# Nanobody substitutions against a Clostridium tetratricopeptide repeat protein

The target is a tetratricopeptide repeat protein from Clostridium: MFEIIERDLEDILKEKIKSCNFAIENIDSLESIKHMDKVYLSRAQFRLTLIKEFNYDDTYEEVLKDVEEALKINPNNLNGQKLKVEVEELLKNS

The starting nanobody, numbered sequentially along its chain: QVQLQESGGGLVQAGGSLRLSCAASGSSISDALAGWYRQAPGKQREFVAISGKFYEIYAGSVKGRFTISRDNAKNTVYLQMNSLEPEDTAVYYCNVIISKKDYWGQGTQVTVSA

Here is the predicted structure of the unmutated complex.
Amino acid sequence: MFEIIERDLEDILKEKIKSCNFAIENIDSLESIKHMDKVYLSRAQFRLTLIKEFNYDDTYEEVLKDVEEALKINPNNLNGQKLKVEVEELLKNS
Amino acid sequence: QVQLQESGGGLVQAGGSLRLSCAASGSSISDALAGWYRQAPGKQREFVAISGKFYEIYAGSVKGRFTISRDNAKNTVYLQMNSLEPEDTAVYYCNVIISKKDYWGQGTQVTVSA
């Protein structure tokens, strides 16, 4: 059994984003997009956290694109709807 | 000026449960990242769980057994620890990130006996 030592939240978020990237890049192989709204939304949330709390150079436009992909797949995703409003405000004020 | 006060640690037998609390003062945690790390003797500090506004992340070793939650009205984050094993023995530290700054509690000891 392997014990993984996780050092801090920044590294965890980066690894989670890599997992999201893999799923998105292989979406055609998965044969189902039923949960892909959650993958896009997760990537958006993790990216937003890195920008806001860890000074990453990703843009709010990139985050918004992920949110919009999630809502395209599932327009009724409540967290996606809320996150869209938040990111649009950040863009307006940036 | 932000202060974190952990509580709820103690001695418990394997298979038991504990609930840790972390009460924050000096700033609201409503929009903060709040969570838990732990450090066993002779080991590096390791991630346990974090709660963001719209997500929760758990270390693989605790997923399914531990649940993070928060009560924004009490400005408090919780860690419900079920099915405890001796390997969960550690000092548990509350961590809060507000406006790019890390805040840490002083830790609460959790000891799980066989």
């Amino acid at each position: 059994m392997f014990e993984i030592i996780e050092r801090d939240l920044e590294d965890i978020l980066k690894e989670k984003i890599k997992s999201c990237n893999f799923a998105i890049e292989n979406i055609d192989s998965l044969e189902s997009i039923k949960h892909m709204d959650k993958v896009y939304l997760s990537r958006a949330q993790f990216r937003l956290t890195l920008i806001k709390e860890f000074n990453y150079d990703d843009t709010y436009e990139e985050v918004l694109k992920d949110v919009e992909e999630a809502l395209k797949i599932n327009p009724n995703n409540l967290n996606g709807q809320k996150l869209k409003v938040e990111v649009e405000e950040l863009l307006k004020n940036s | 000026q932000v202060q974190l006060q952990e509580s709820g640690g103690g001695l418990v037998q394997a298979g038991g449960s504990l609930r840790l609390s972390c009460a924050a003062s000096g700033s609201s945690i409503s929009d903060a990242l709040a969570g838990w790390y732990r450090q066993a003797p002779g080991k590096q500090r390791e991630f346990v769980a974090i709660s963001g506004k719209f997500y929760e992340i758990y270390a693989g070793s605790v997923k399914g057994r531990f649940t993070i939650s928060r009560d924004n009205a009490k400005n408090t984050v919780y860690l419900q620890m079920n099915s405890l094993e001796p390997e969960d023995t550690a000092v548990y530290y509350c961590n809060v990130i507000i406006s790019k700054k890390d805040y840490w509690g002083q830790g609460t000891q959790v000891t799980v006996s066989a």

All structures and binding outcomes here are computed predictions, not measurements.

## A to Y at position 59, K to Y at position 100

The binder's A59, in CDR2, has no steady target contact, while K100, in CDR3, packs against and hydrogen-bonds to the target's E53 and N55. What happens when both become tyrosine?

The candidate ranks far lower than the starting design, which remains the baseline. No reliable binding pose emerges. Losing a flexible, positive lysine beside acidic E53 may be costly, but either substitution could be responsible.

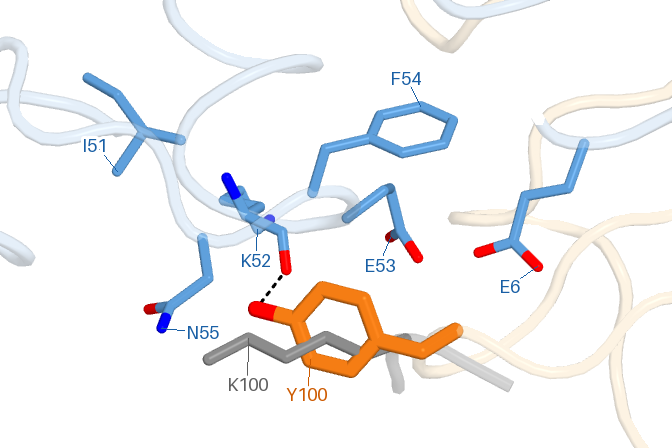
K to Y at position 100 near target K52, E53 and N55, with the old side chain gray, the new one orange and target residues blue. Dashes in these pictures mark polar contacts in a single prediction; the text follows the consensus of the predictions, so the two can differ.

## F to N at position 54, S to R at position 99

In CDR2, the binder's F54 rests against target Q45, K82 and L83; in CDR3, S99 only grazes target E53. How do asparagine and arginine fare?

They rank far lower, and the complex cannot be modelled with confidence. Asparagine probably lacks the broad nonpolar surface the ring offers, though the bulky arginine may also interfere.

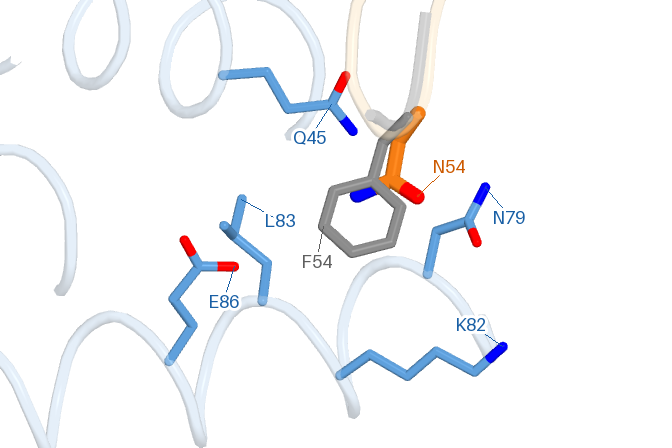
F to N at position 54, overlaid on the earlier pose, with target Q45, K82 and L83.

## I to Q at position 98, S to N at position 99

The binder's I98 and S99, both in CDR3, make only slight contact with target E53. What does a pair of amide side chains do here?

This candidate ranks higher and becomes the baseline. Q98 still only brushes E53, but N99 makes a backbone hydrogen bond to it. The loop may sit more favorably, although neither substitution can be credited alone.

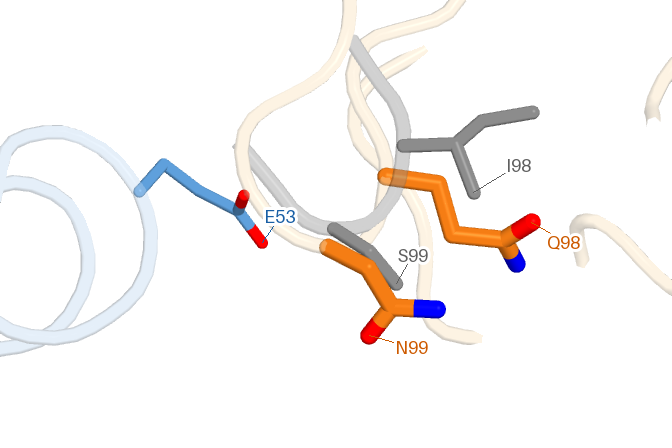
I to Q at position 98 and S to N at position 99 beside target E53.

## Y to E at position 55, K to D at position 100

The binder's Y55, in CDR2, packs against target L13, Q45 and F46 and hydrogen-bonds to T49. Binder K100 contacts target K52, E53 and N55. How do acids compare?

The result ranks far lower, with no dependable pose. Glutamate would put a charge on a largely nonpolar patch, and aspartate would face acidic E53, so both are plausible causes.

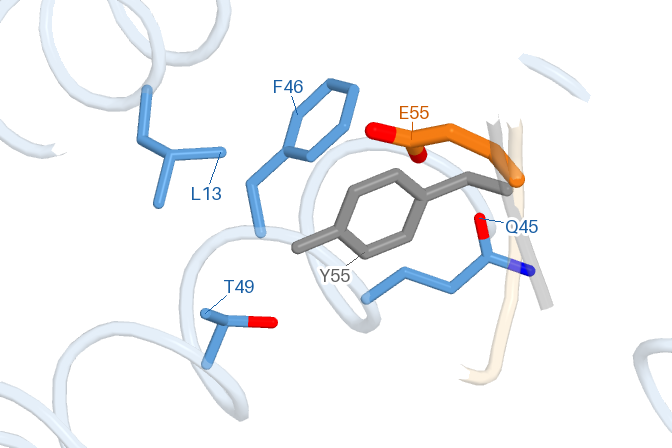
Y to E at position 55, overlaid on the earlier pose, with target L13, Q45, F46 and T49.

## N to L at position 99, K to G at position 100

Binder N99 and K100 both make backbone hydrogen bonds to target E53, and K100 also reaches K52 and N55. What follows from leucine and glycine?

The candidate ranks lower. G100 keeps the backbone bond but loses lysine's other contacts, and L99 hardly meets E53. Elsewhere, binder Y37 gains packing on target I5, while binder D102 comes near the like-charged target E6. A looser CDR3 grip may explain the decline.

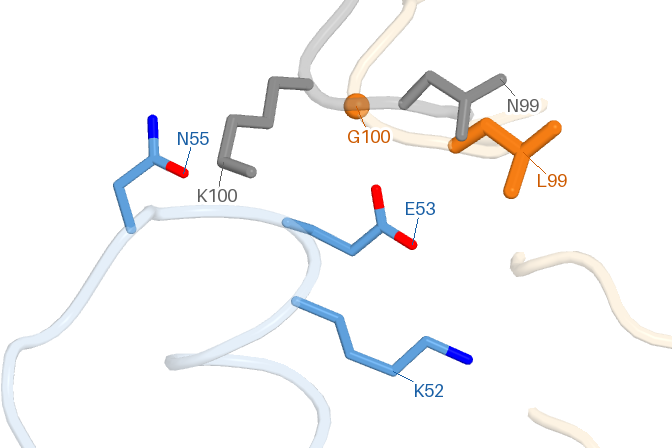
N to L at position 99 and K to G at position 100, with target K52, E53 and N55.

## D to R at position 102

The binder's D102, in CDR3, packs against target I4 and hydrogen-bonds to the backbone of I5. What does reversing its charge do?

Arginine ranks higher and joins the baseline. It forms a salt bridge with target D8. In the binder's framework, Y37 now packs on target I5 and hydrogen-bonds to D8, and R45 meets target E3. A long positive side chain likely suits this acidic loop and helps settle it against the framework.

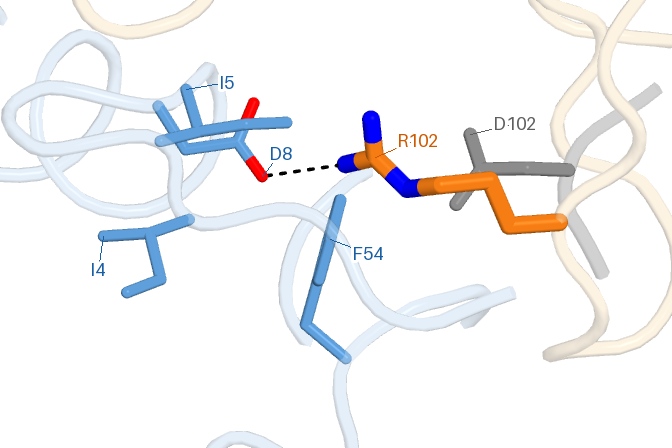
D to R at position 102, with target I4, I5 and D8.

## I to V at position 57, K to H at position 100

Binder I57, in CDR2, leans on target K16, while K100 engages target K52, E53 and N55. How do these shorter replacements perform?

Together they rank lower. V57 still touches K16, and H100 keeps the K52 and E53 contacts but not N55; binder F47 gains target L9. Histidine's shorter reach and weaker charge may matter, though valine could contribute.

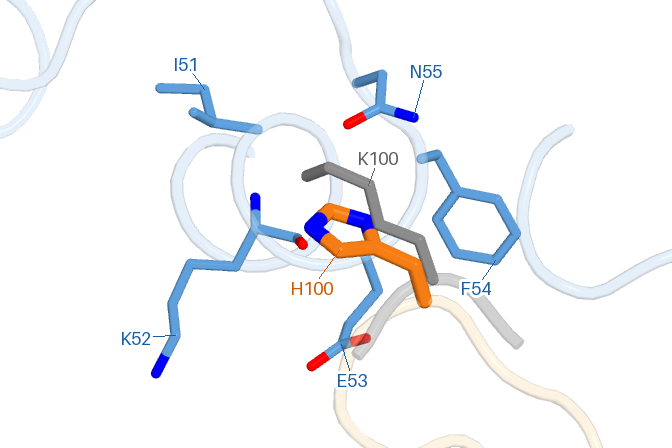
K to H at position 100, with target K52, E53 and N55.

## Y to K at position 55

The binder's Y55 lies against target L13, Q45 and F46, with a hydrogen bond to T49. Where does lysine place the candidate?

It ranks far lower. K55 retains only the F46 contact, and binder K100 trades its hydrogen bond to target K52 for one to N55. Added packing by binder F47 and I57 does not compensate. This isolated substitution suggests that the site wants tyrosine's broad ring and polar tip.

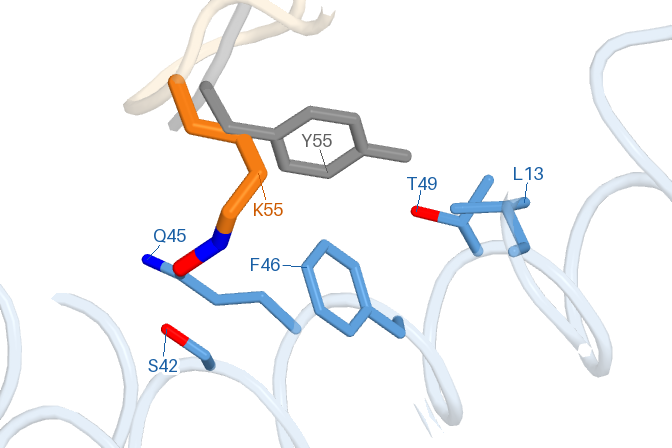
Y to K at position 55, with target L13, Q45, F46 and T49.

## N to S at position 99, R to E at position 102

Binder N99 makes a backbone hydrogen bond to target E53, and R102 pairs with target D8. What comes of restoring serine and introducing glutamate?

The pair ranks far lower. S99 keeps the backbone bond, but E102 has no lasting contact, and binder Y37 and R45 lose their hold on target I5, D8 and E3. Repulsion from the acidic loop is the likelier cause, though serine's share is unknown.

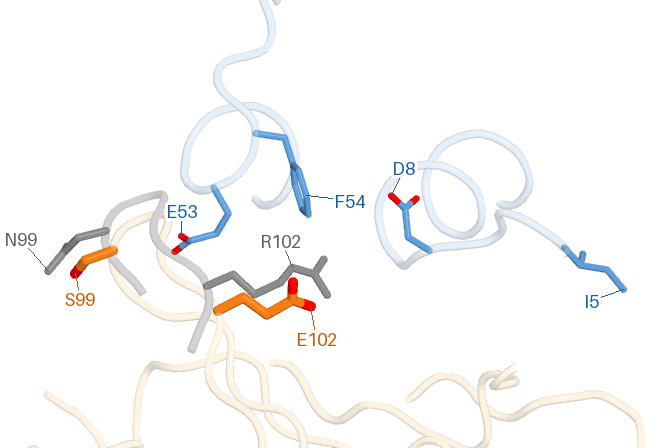
N to S at position 99 and R to E at position 102, with target I5, D8 and E53.

## S to E at position 30, R to T at position 102

The binder's S30, in CDR1, has no consistent target partner, whereas R102 forms a salt bridge with target D8. How do glutamate and threonine compare?

They rank lower than the baseline. E30 finds no partner either, and T102 only skims target E6. Binder Y37 loses its bond to D8, and R45 its contact with target E3. The missing arginine probably matters more than the substitution at 30.

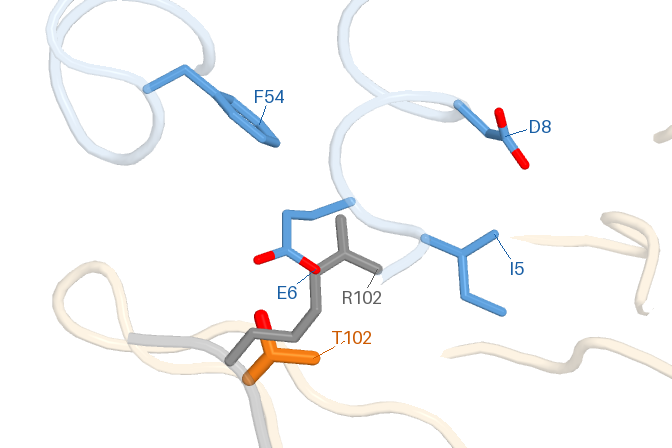
R to T at position 102, with target I5, E6 and D8.

## F to D at position 54, Y to S at position 55

Binder F54 packs on target Q45 and L83, and Y55 contacts target L13, Q45, F46 and T49. What is the effect of small polar residues?

This candidate ranks far lower and yields no trustworthy pose. Removing both rings presumably strips away much of CDR2's packing against the target helices.

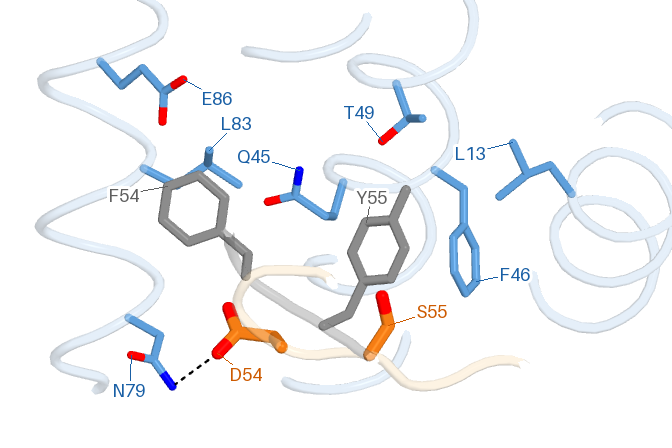
F to D at position 54 and Y to S at position 55, with target L13, Q45, F46 and L83.

## Q to N at position 98

The binder's Q98 makes glancing contact with target E53. What does shortening the amide do?

The ranking is about the same, and the baseline keeps Q98. N98 touches E53 just as lightly, suggesting that amide length matters little here.

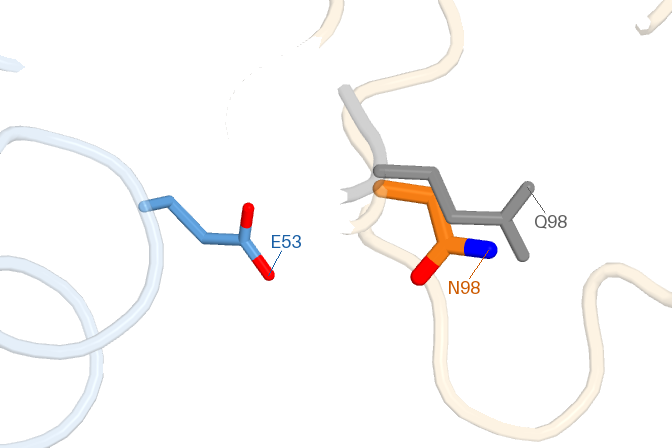
Q to N at position 98 beside target E53.

## L to A at position 33, F to V at position 54

In CDR1, binder L33 packs against target T49, while binder F54 rests on target Q45 and L83. How do smaller nonpolar residues fare?

They rank far lower. A33 just grazes target L9, and V54 contacts Q45 and N79 but not L83. Binder I97 picks up L9, yet the two smaller side chains probably leave the interface underfilled.

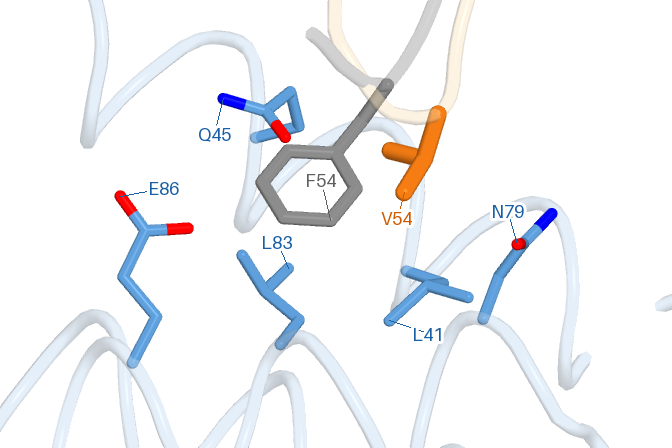
F to V at position 54, with target Q45, N79 and L83.

## N to P at position 99

Binder N99 hydrogen-bonds to target E53 through the backbone. What does proline do in this part of CDR3?

Proline ranks far lower, with no convincing pose. It lacks a backbone NH and restricts the chain's shape, either of which could disrupt the loop's fit against E53.

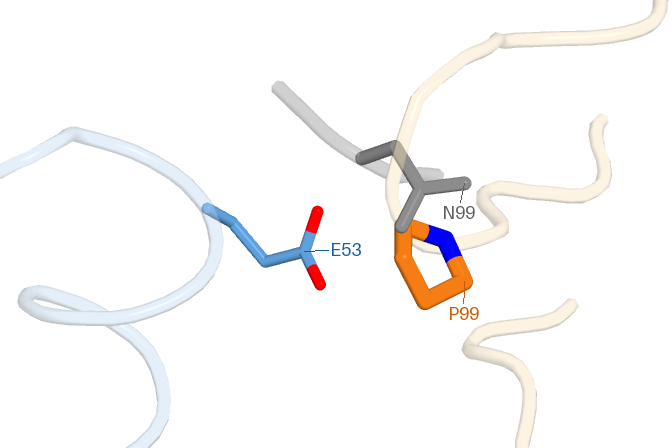
N to P at position 99 beside target E53.

## F to L at position 54, Y to R at position 55

The binder's F54 and Y55 together cover target L13, Q45, F46 and L83, and Y55 bonds to T49. How do leucine and arginine compare?

The candidate ranks far lower, and its placement on the target is uncertain. Size alone seems insufficient: arginine, like lysine, brings charge to a largely nonpolar patch. Leucine's own effect cannot be separated.

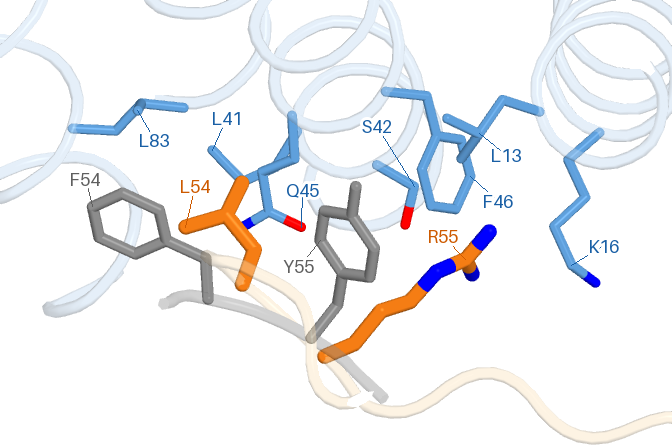
F to L at position 54 and Y to R at position 55, overlaid on the earlier pose, with target L13, Q45, F46 and L83.

## R to S at position 102

Binder R102 forms an ion pair with target D8. What happens with a small, neutral serine?

Serine ranks lower. It makes no steady contact, and the binder also loses Y37's bond to D8 and R45's packing on target E3. Those framework contacts appear to depend on the arginine.

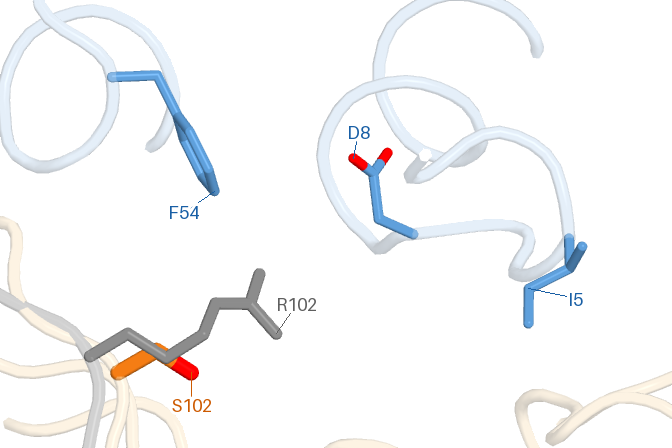
R to S at position 102, with target I5, D8 and F54.

## R to Y at position 102

The baseline's R102 again starts out paired with target D8. How does a large aromatic residue perform?

Tyrosine ranks lower. It packs against target E6 and F54, but the salt bridge goes, along with the same Y37 bond and R45 contact. Bulk apparently cannot replace positive charge here.

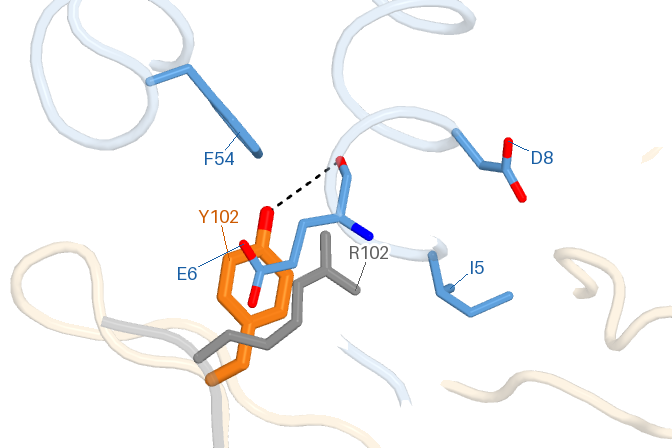
R to Y at position 102, with target E6, D8 and F54.

## I to V at position 50, F to Y at position 54

In CDR2, binder I50 touches target L9, and binder F54 touches target Q45 and L83. What results from trimming one and adding a hydroxyl to the other?

The candidate ranks higher, and both substitutions enter the baseline. V50 keeps L9, which binder L33 now also reaches. Y54 retains the ring's contacts, adds packing on target L48 and E86, and hydrogen-bonds to E86. The hydroxyl is a plausible source of the gain, but valine may help too.

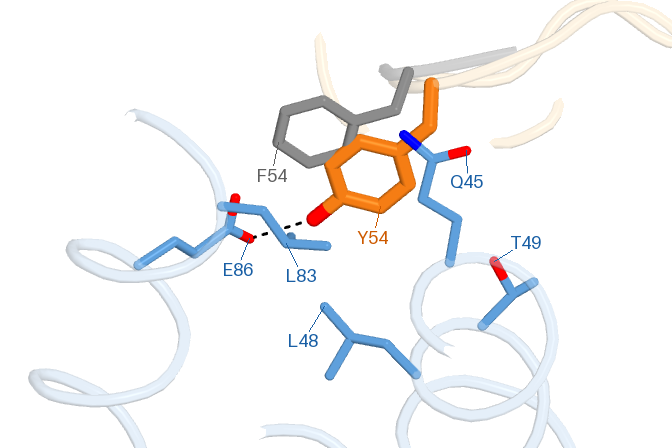
F to Y at position 54, with target Q45, L48, L83 and E86.

## N to D at position 99

The binder's N99 has a backbone hydrogen bond to target E53. What does exchanging amide for acid do?

It ranks about level with the baseline, so N99 stays. D99 keeps the bond, consistent with a contact that relies on the backbone and tolerates this change of charge.

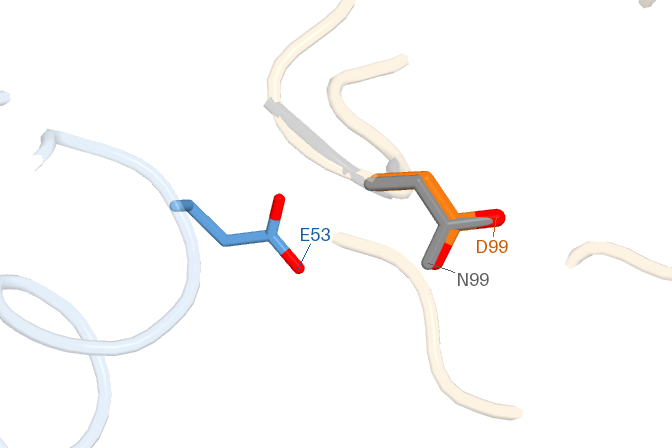
N to D at position 99 beside target E53.

## The final design and what the target wants

The best design carries V50, Y54, Q98, N99 and R102. It ranks far higher than the start, with a confidently predicted interface.

Its sequence is: QVQLQESGGGLVQAGGSLRLSCAASGSSISDALAGWYRQAPGKQREFVAVSGKYYEIYAGSVKGRFTISRDNAKNTVYLQMNSLEPEDTAVYYCNVIQNKKRYWGQGTQVTVSA

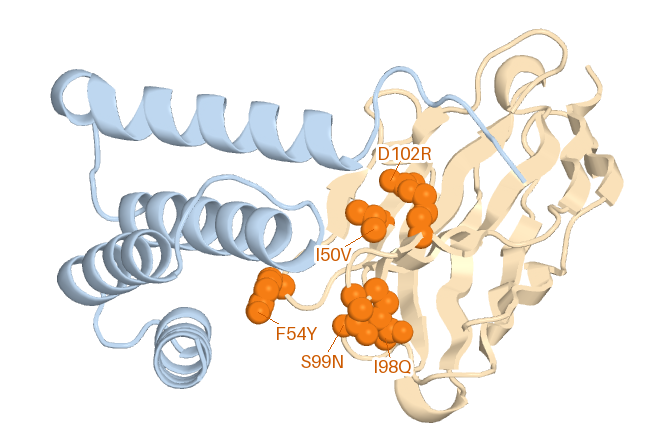
The final complex, with the target pale blue, the binder pale orange and side chains that differ from the start as orange spheres.

Against the target helices, the predictions favor aromatic residues in CDR2. Binder Y55 covers target L13, Q45 and F46 and bonds to T49, while binder Y54 packs on Q45, L48 and L83 and bonds to E86, also the salt-bridge partner of binder K53. Nonpolar binder L33, F47 and V50 gather around target L9.

In CDR3, the predictions favor arginine at 102, paired with target D8 and accompanied by framework contacts from Y37 and R45. They also support lysine at 100, against target K52, E53 and N55, although it is never changed alone. Position 99 accepts asparagine or aspartate, with a backbone bond to E53, and 98 accepts either amide.

The predictions argue against charge at binder position 55, proline at 99, and neutral or acidic residues at 102. Every candidate without a ring at 54 also ranks far lower, though each carries a second substitution.